# Shaping a nanobody against a ribonuclease P protein

How do you grip a surface that is both greasy and positively charged? This site on the ribonuclease P protein component from Legionellales sets aromatic and aliphatic side chains among lysines, so a binder must cover the former without stranding the latter away from water.

Target: MLDNYCFKRSSRLLNRPSFQAVFQAKKKRFGGCFVIYSQQNQLNHPRIGIILSKKQVRLACDRNRLRRIIRESFRHHRANLPNSDFVLVGLHRMQQLTSKEIVQCIEKQWQYFQKSCVNLP

Starting nanobody: DVQLVESGGGSVQAGGSLRLSCAASGRTSGDVFRAWFRQAPGKEREFVVAIFGDGDLTSYADSVKGRFTISVDNAKDTVYLQMNSLKPEDTAVYYCAADRVDERYEKVEQYWGLGTQVTVSS

Computed backbone of the complex, before any changes:
């Protein structure tokens, strides 16, 4: 519980140098309604950046709701994620799915990254 | 499929300016970013700048910060690179690149243009 409160602000935003490293990384995954990029960071915790453009998700209320859903899913998994920077880019299909379907896609990605962390020597 | 076509290259004296364009054709709804890279003779290709979304996030290499500005025209599906205060070390072939979703194969693919030459003489 204390770790969740401590990491919330520090978990939210990629700065420009960290974003450049994640962008240049070749680790990217198609998530059905989004693309997720990842790169190991030099911190003791993961971070997430969320990009939902007007081109992909037209209504601001939908973008805000989706950001909350994605952040909450990240928060629930962050203790078990590798120390990586993640950038999630929403695709047009995201506004065509229910919240339940979107959560399922996101949860599948977190489970993948958690298994990779556990399986490392 | 997707084609990226760079234009606007040329020769200029140090301190001058050029504006590069990268036009995309084909299916564009799956674009996740557009970027510029450059490669000088005998050197490895290096990152210059990237832009995500409608300009929501941009990232510049340190060597070009304050001199180069990226922008997007979504109506024309074109990305621009304004290059000011050019130096001889900016001489390179400039390449446009994009990551795009290929939904048929459920993957993200990276596409590259053929490049445009920029020459900055002292």
């Amino acid at each position: 519980m204390l770790d969740n409160y401590c990491f919330k602000r520090s978990s939210r935003l990629l700065n420009r140098p960290s974003f450049q490293a994640v962008f240049q990384a070749k680790k990217k995954r198609f998530g059905g309604c989004f693309v997720i990029y990842s790169q190991q960071n030099q911190l003791n915790h993961p971070r997430i950046g969320i990009i939902l453009s007007k081109k992909q998700v037209r209504l601001a209320c939908d973008r805000n709701r989706l950001r909350r859903i994605i952040r909450e899913s990240f928060r629930h998994h962050r203790a078990n994620l590798p120390n990586s920077d993640f950038v999630l880019v929403g695709l047009h299909r995201m506004q065509q799915l229910t919240s339940k379907e979107i959560v399922q896609c996101i949860e599948k990605q977190w489970q993948y990254f958690q298994k990779s962390c556990v399986n490392l020597p | 499929d997707v084609q990226l076509v760079e234009s606007g290259g040329g020769s200029v004296q140090a301190g001058g300016s050029l504006r590069l364009s990268c036009a995309a054709s084909g299916r564009t709804s799956g674009d996740v970013f557009r970027a510029w890279f450059r490669q000088a003779p005998g050197k490895e290709r290096e990152f210059v700048v990237a832009i995500f979304g409608d300009g929501d996030l941009t990232s510049y290499a340190d060597s070009v910060k304050g001199r180069f500005t990226i922008s997007v025209d979504n109506a024309k599906d074109t990305v621009y690179l304004q290059m000011n205060s050019l130096k001889p070390e900016d001489t390179a072939v400039y390449y446009c690149a994009a990551d795009r979703v290929d939904e048929r194969y459920e993957k993200v693919e990276q596409y590259w243009g053929l490049g445009t030459q920029v020459t900055v003489s002292s």

Every structure and binding outcome here comes from prediction, not measurement. Numbering runs sequentially along each chain, without an antibody scheme. Mutations are always in the binder, and each step is compared with the template, the best design so far.

## G53D/S59L/E106A

Is predicted binding stronger or weaker with G53D/S59L/E106A?

Result: Neither; about equal. In CDR2, D53 adds hydrogen bonds to target S53 and Q56, and L59 meets target R16 and F23. In CDR3, A106 only grazes target F30, which the glutamate lay against. Gains and losses may cancel, and the template stays.

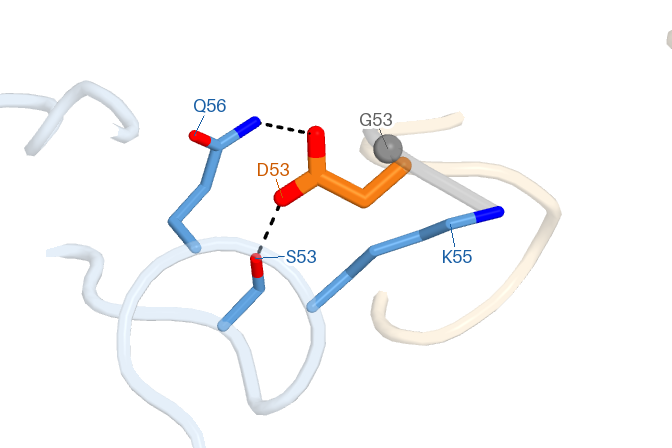
G53D near target S53, K55 and Q56, with the old binder overlaid on the new pose, the old side chain gray, the new orange and the target blue. In every panel, a dashed line is a polar contact in that particular model; the text goes by what most predictions agree on, which may be fewer bonds.

## L57F

Should we expect tighter or looser binding after L57F?

Result: Tighter. Both side chains at this CDR2 position rest on target I51, and the broader ring may cover it better. The contacts alone do not explain the gain, as binder V32 even loses target V35. L57F enters the template.

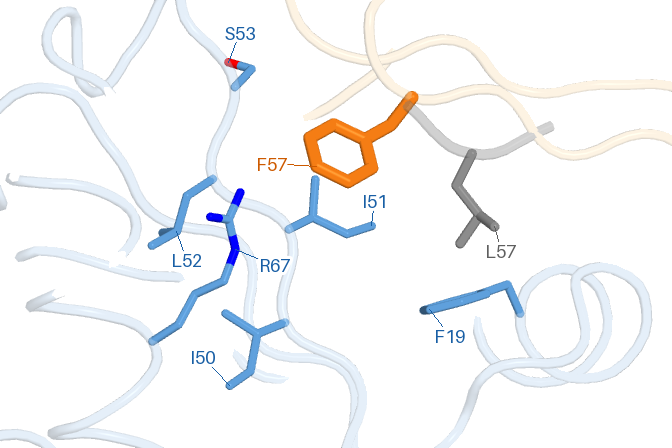
L57F with target F19, I51 and their neighbors.

## D56Q/V101F/K107I

Is D56Q/V101F/K107I predicted to be a stronger binder than the template?

Result: No, far weaker. In the template, binder D56 hydrogen-bonds to the backbone of target K54, V101 sits against target F30 and L91, and K107 skims F30. The variant cannot be placed reliably, so we cannot single out a culprit.

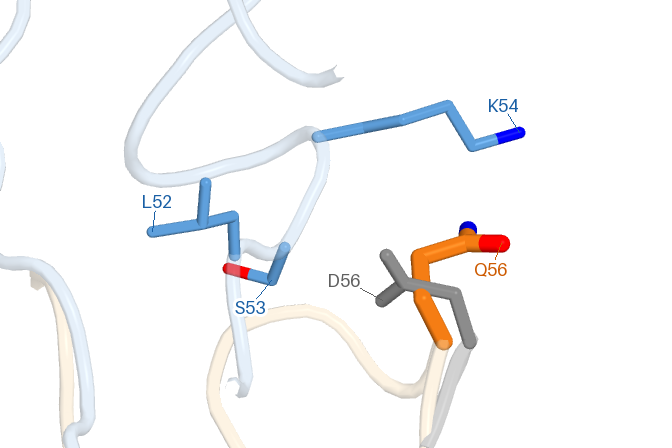
D56Q near target L52, S53 and K54, with the variant overlaid on the earlier pose.

## V32F

How does V32F compare with the template in modelled binding?

Result: It probably underperforms by a wide margin. The CDR1 valine nestles against target Y37 and V89, whereas the phenylalanine finds no lasting contact, and binder F52 loses target F23. In this background, the larger group may unsettle the fit.

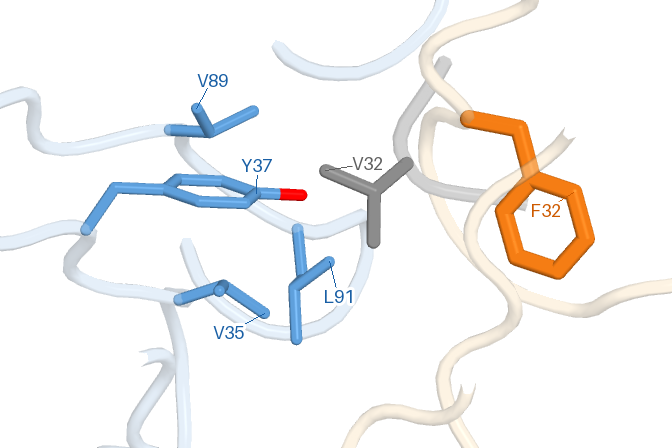
V32F with target V35, Y37, V89 and L91.

## V108S

Is V108S expected to bind the target worse?

Result: Yes, worse. The CDR3 valine touches target K28, F30 and V35, while serine offers a hydrogen bond to K28. Despite new contacts from binder F33 and F37, that bond seems poor payment for the lost nonpolar cover.

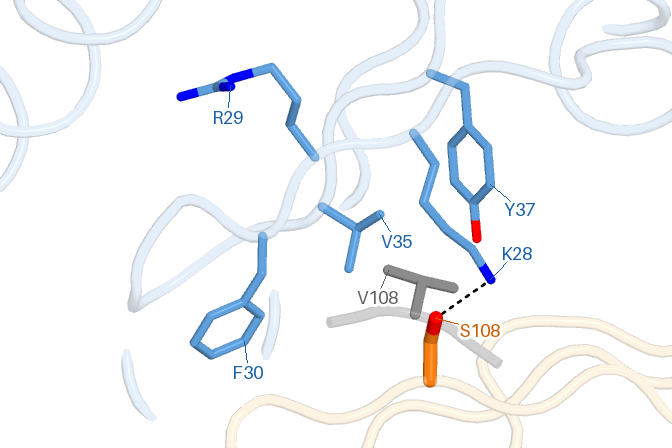
V108S with target K28, F30, V35 and their neighbors.

## F52M/F57R/S59F

For predicted binding, is F52M/F57R/S59F an upgrade or a downgrade?

Result: A downgrade. Binder M52 keeps target I51 and V89 but loses F23, and R57 hardly reaches I51. Binder F59 picks up target F19, F23 and I51, yet one new ring apparently cannot replace the two removed from CDR2.

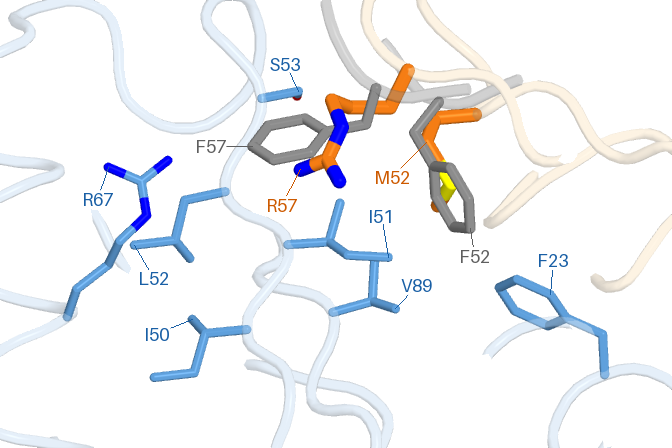
F52M and F57R with target F23, I51, V89 and their neighbors.

## G53R

Which word fits the computed binding of G53R: stronger or weaker?

Result: Weaker, by far. The glycine lies at the fringe of target S53 and K55, and arginine makes no stable contact. A long cation may be unwelcome so near a lysine.

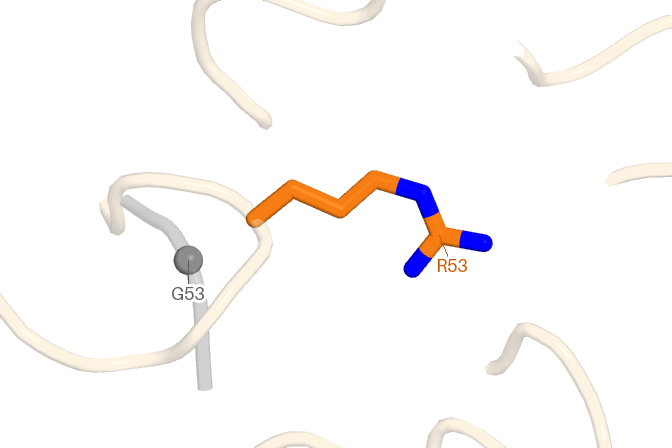
G53R, with the old binder overlaid on the new pose and no target residue close enough to draw.

## G53N

Does G53N tighten or loosen modelled binding?

Result: Neither, really. Asparagine settles against target S53 and Q56, where glycine made little contact. The position evidently has room for a short, neutral side chain, but with no advantage the template keeps glycine.

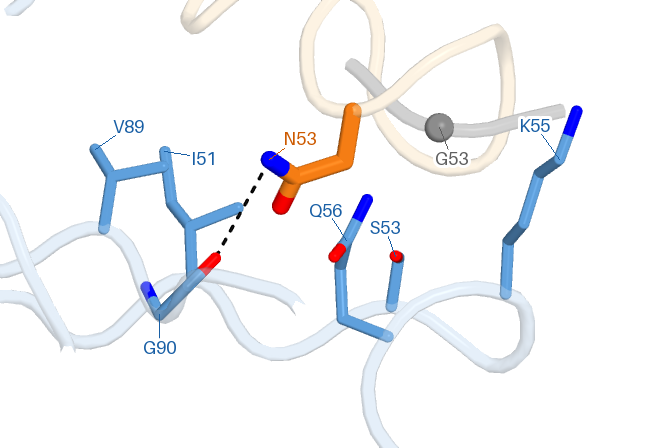
G53N with target S53, K55, Q56 and their neighbors.

## G53K

Is G53K expected to bind more strongly than the template?

Result: No, much more weakly. Lysine loses glycine's faint contacts with target S53 and K55. Binder D54 gains target K55, but binder F52 loses target F23. Since aspartate (in combination) and asparagine are tolerated, length, positive charge or both are the likely trouble.

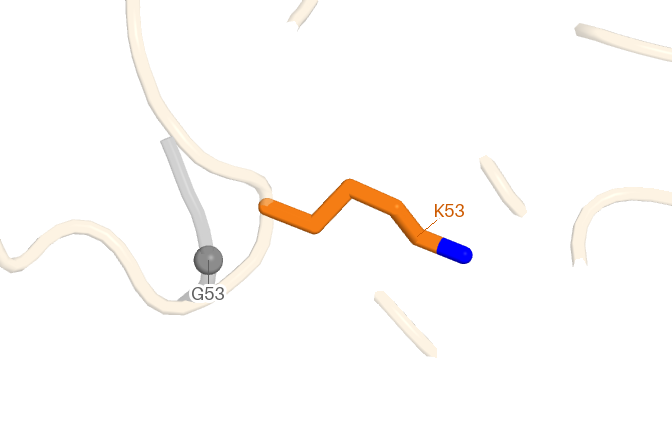
G53K, with the old binder overlaid on the new pose and no target residue within drawing range.

## V32F/K107Q/Q110D

How should we rate the predicted binding of V32F/K107Q/Q110D against the template?

Result: It probably outperforms the template. Binder F32 now spans target V35, Y37, V89 and L91, extending the valine's reach, although binder F33 loses Y37. In CDR3, Q110 only brushed the target, whereas D110 forms salt bridges with target K26 and K28. Binder D99 also gains a bridge to K26, and position 107 stays marginal.

V32F fares badly alone, so the CDR3 pair makes the difference, perhaps by anchoring a pose in which the ring fits. We cannot separate the effects of those two mutations. All three enter the template.

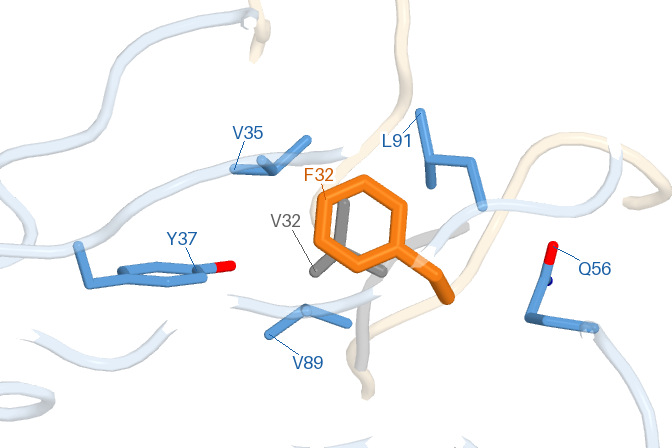
V32F with target V35, Y37, Q56, V89 and L91.

## D31I

Is D31I predicted to bind worse?

Result: No, better. The CDR1 aspartate just skirts target K55 and Q56, and isoleucine has no persistent partner. Binder D110 loses some contact with target K26 but keeps its salt bridges. These contacts leave the gain unexplained. D31I is carried forward.

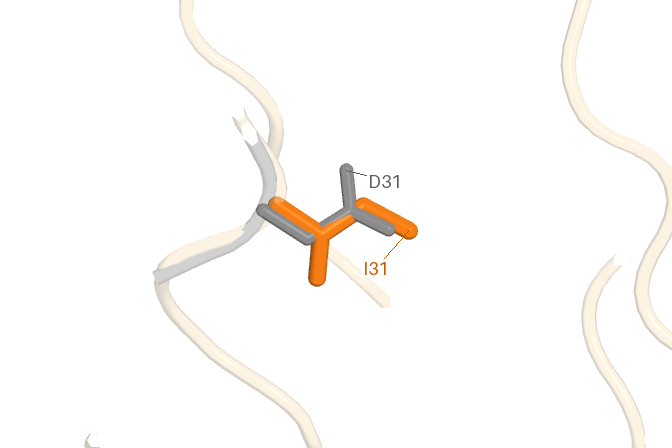
D31I, with no target residue near enough to draw.

## I31P/D56G/D110Y

Does I31P/D56G/D110Y upgrade or downgrade expected binding?

Result: It is a large downgrade, with no dependable pose. The mutations remove binder D56, which bonds to the backbone of target K54, and D110, which pairs with target K26 and K28. Proline also constrains CDR1. Any of these could be responsible.

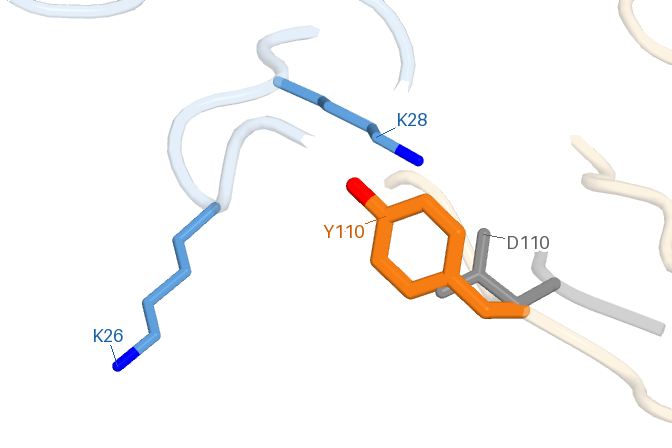
D110Y with target K26 and K28.

## F33P

Stronger or weaker: what is the prediction for F33P?

Result: Much weaker. The CDR1 phenylalanine lies against target F23, while proline only grazes target Y37, which binder F32 now loses. Removing the ring and restricting the backbone may both hurt, and new contacts from binder S59 and E103 do not compensate.

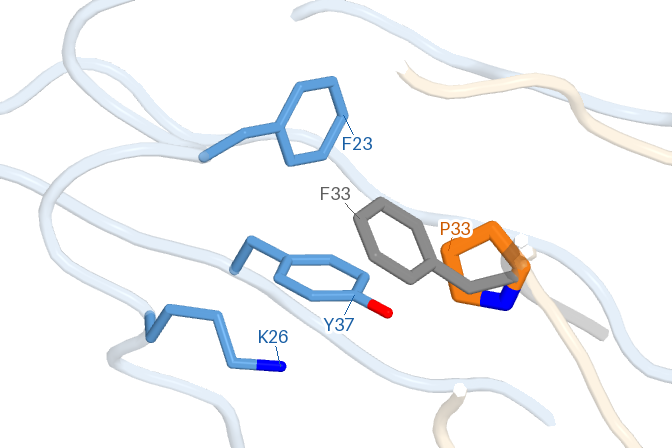
F33P with target F23, K26 and Y37.

## F52Y

Is computed binding tighter or looser after F52Y?

Result: Looser. Tyrosine keeps target I51 and V89, adds L52, S53 and Q56, and hydrogen-bonds to the backbone of G90. However, it leaves target F23, which binder F57 takes up. Satisfying the hydroxyl may pull the ring from a better seat.

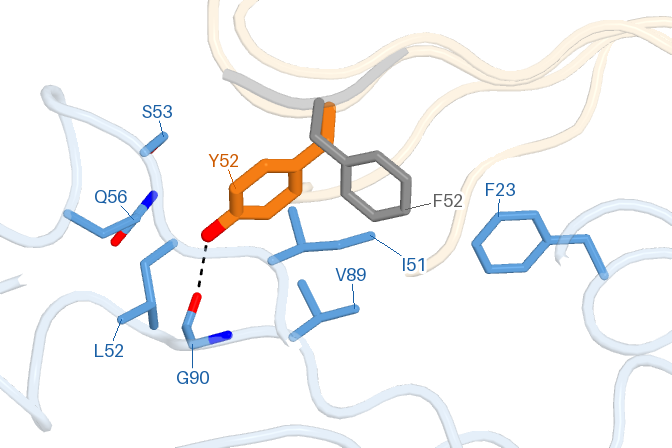
F52Y with target F23, I51, V89, G90 and their neighbors.

## F32E/F33L/G53S

Is F32E/F33L/G53S modelled as a stronger binder than the template?

Result: No, far weaker. Binder E32 hydrogen-bonds to target Q56 and keeps L91, but abandons V35, Y37 and V89. Binder L33 touches target F23 and Y37, the new serine bonds to target S53, and binder F52 loses target F23. Charge on a nonpolar patch is a plausible cause, though it is not tested alone.

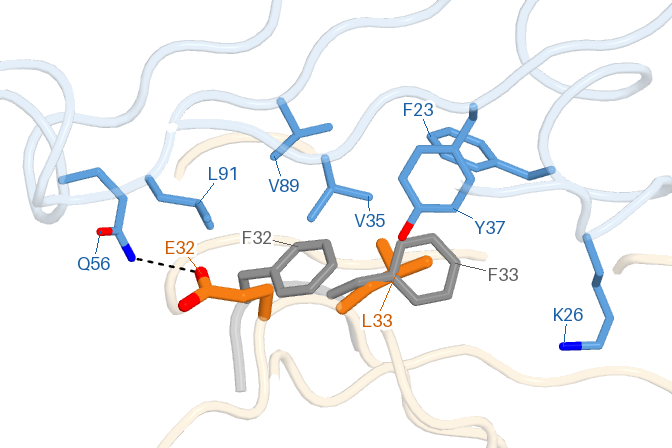
F32E and F33L with target F23, V35, Y37, Q56 and their neighbors.

## What this target wants

The best design carries D31I/V32F/L57F/K107Q/Q110D. It is predicted to bind far better than the starting nanobody, with a confidently modelled interface.

Final nanobody: DVQLVESGGGSVQAGGSLRLSCAASGRTSGIFFRAWFRQAPGKEREFVVAIFGDGDFTSYADSVKGRFTISVDNAKDTVYLQMNSLKPEDTAVYYCAADRVDERYEQVEDYWGLGTQVTVSS

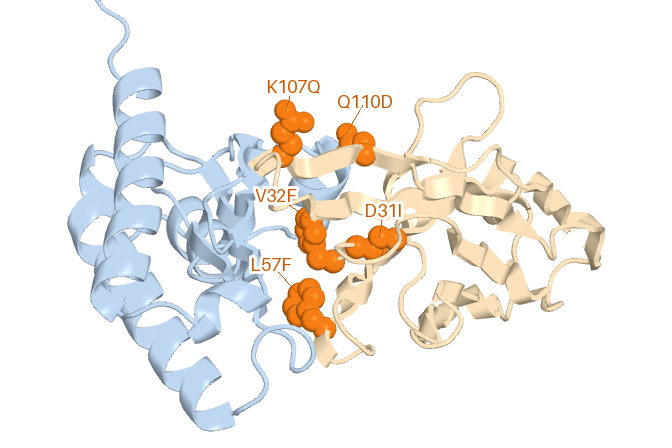
The final complex, with the target pale blue, the binder pale orange and the mutated side chains as orange spheres.

The predictions favor phenylalanines at binder positions 33, 52 and 57, together covering target F19, F23, I51 and V89, with framework F47 also against F23. Binder V101 and V108 supply nonpolar cover around target F30. Phenylalanine at binder position 32 suits target V35, Y37, V89 and L91, but helps only in the company of K107Q/Q110D. Isoleucine is preferred to aspartate at position 31, for unclear reasons.

The favored design meets target K26 and K28 with the carboxylates of binder D99 and D110, and keeps D56 bonded to the backbone of target K54.

In the binder, the predictions argue against long cations at position 53, proline at 33, and trading nonpolar contact for a hydrogen bond at 52 or 108.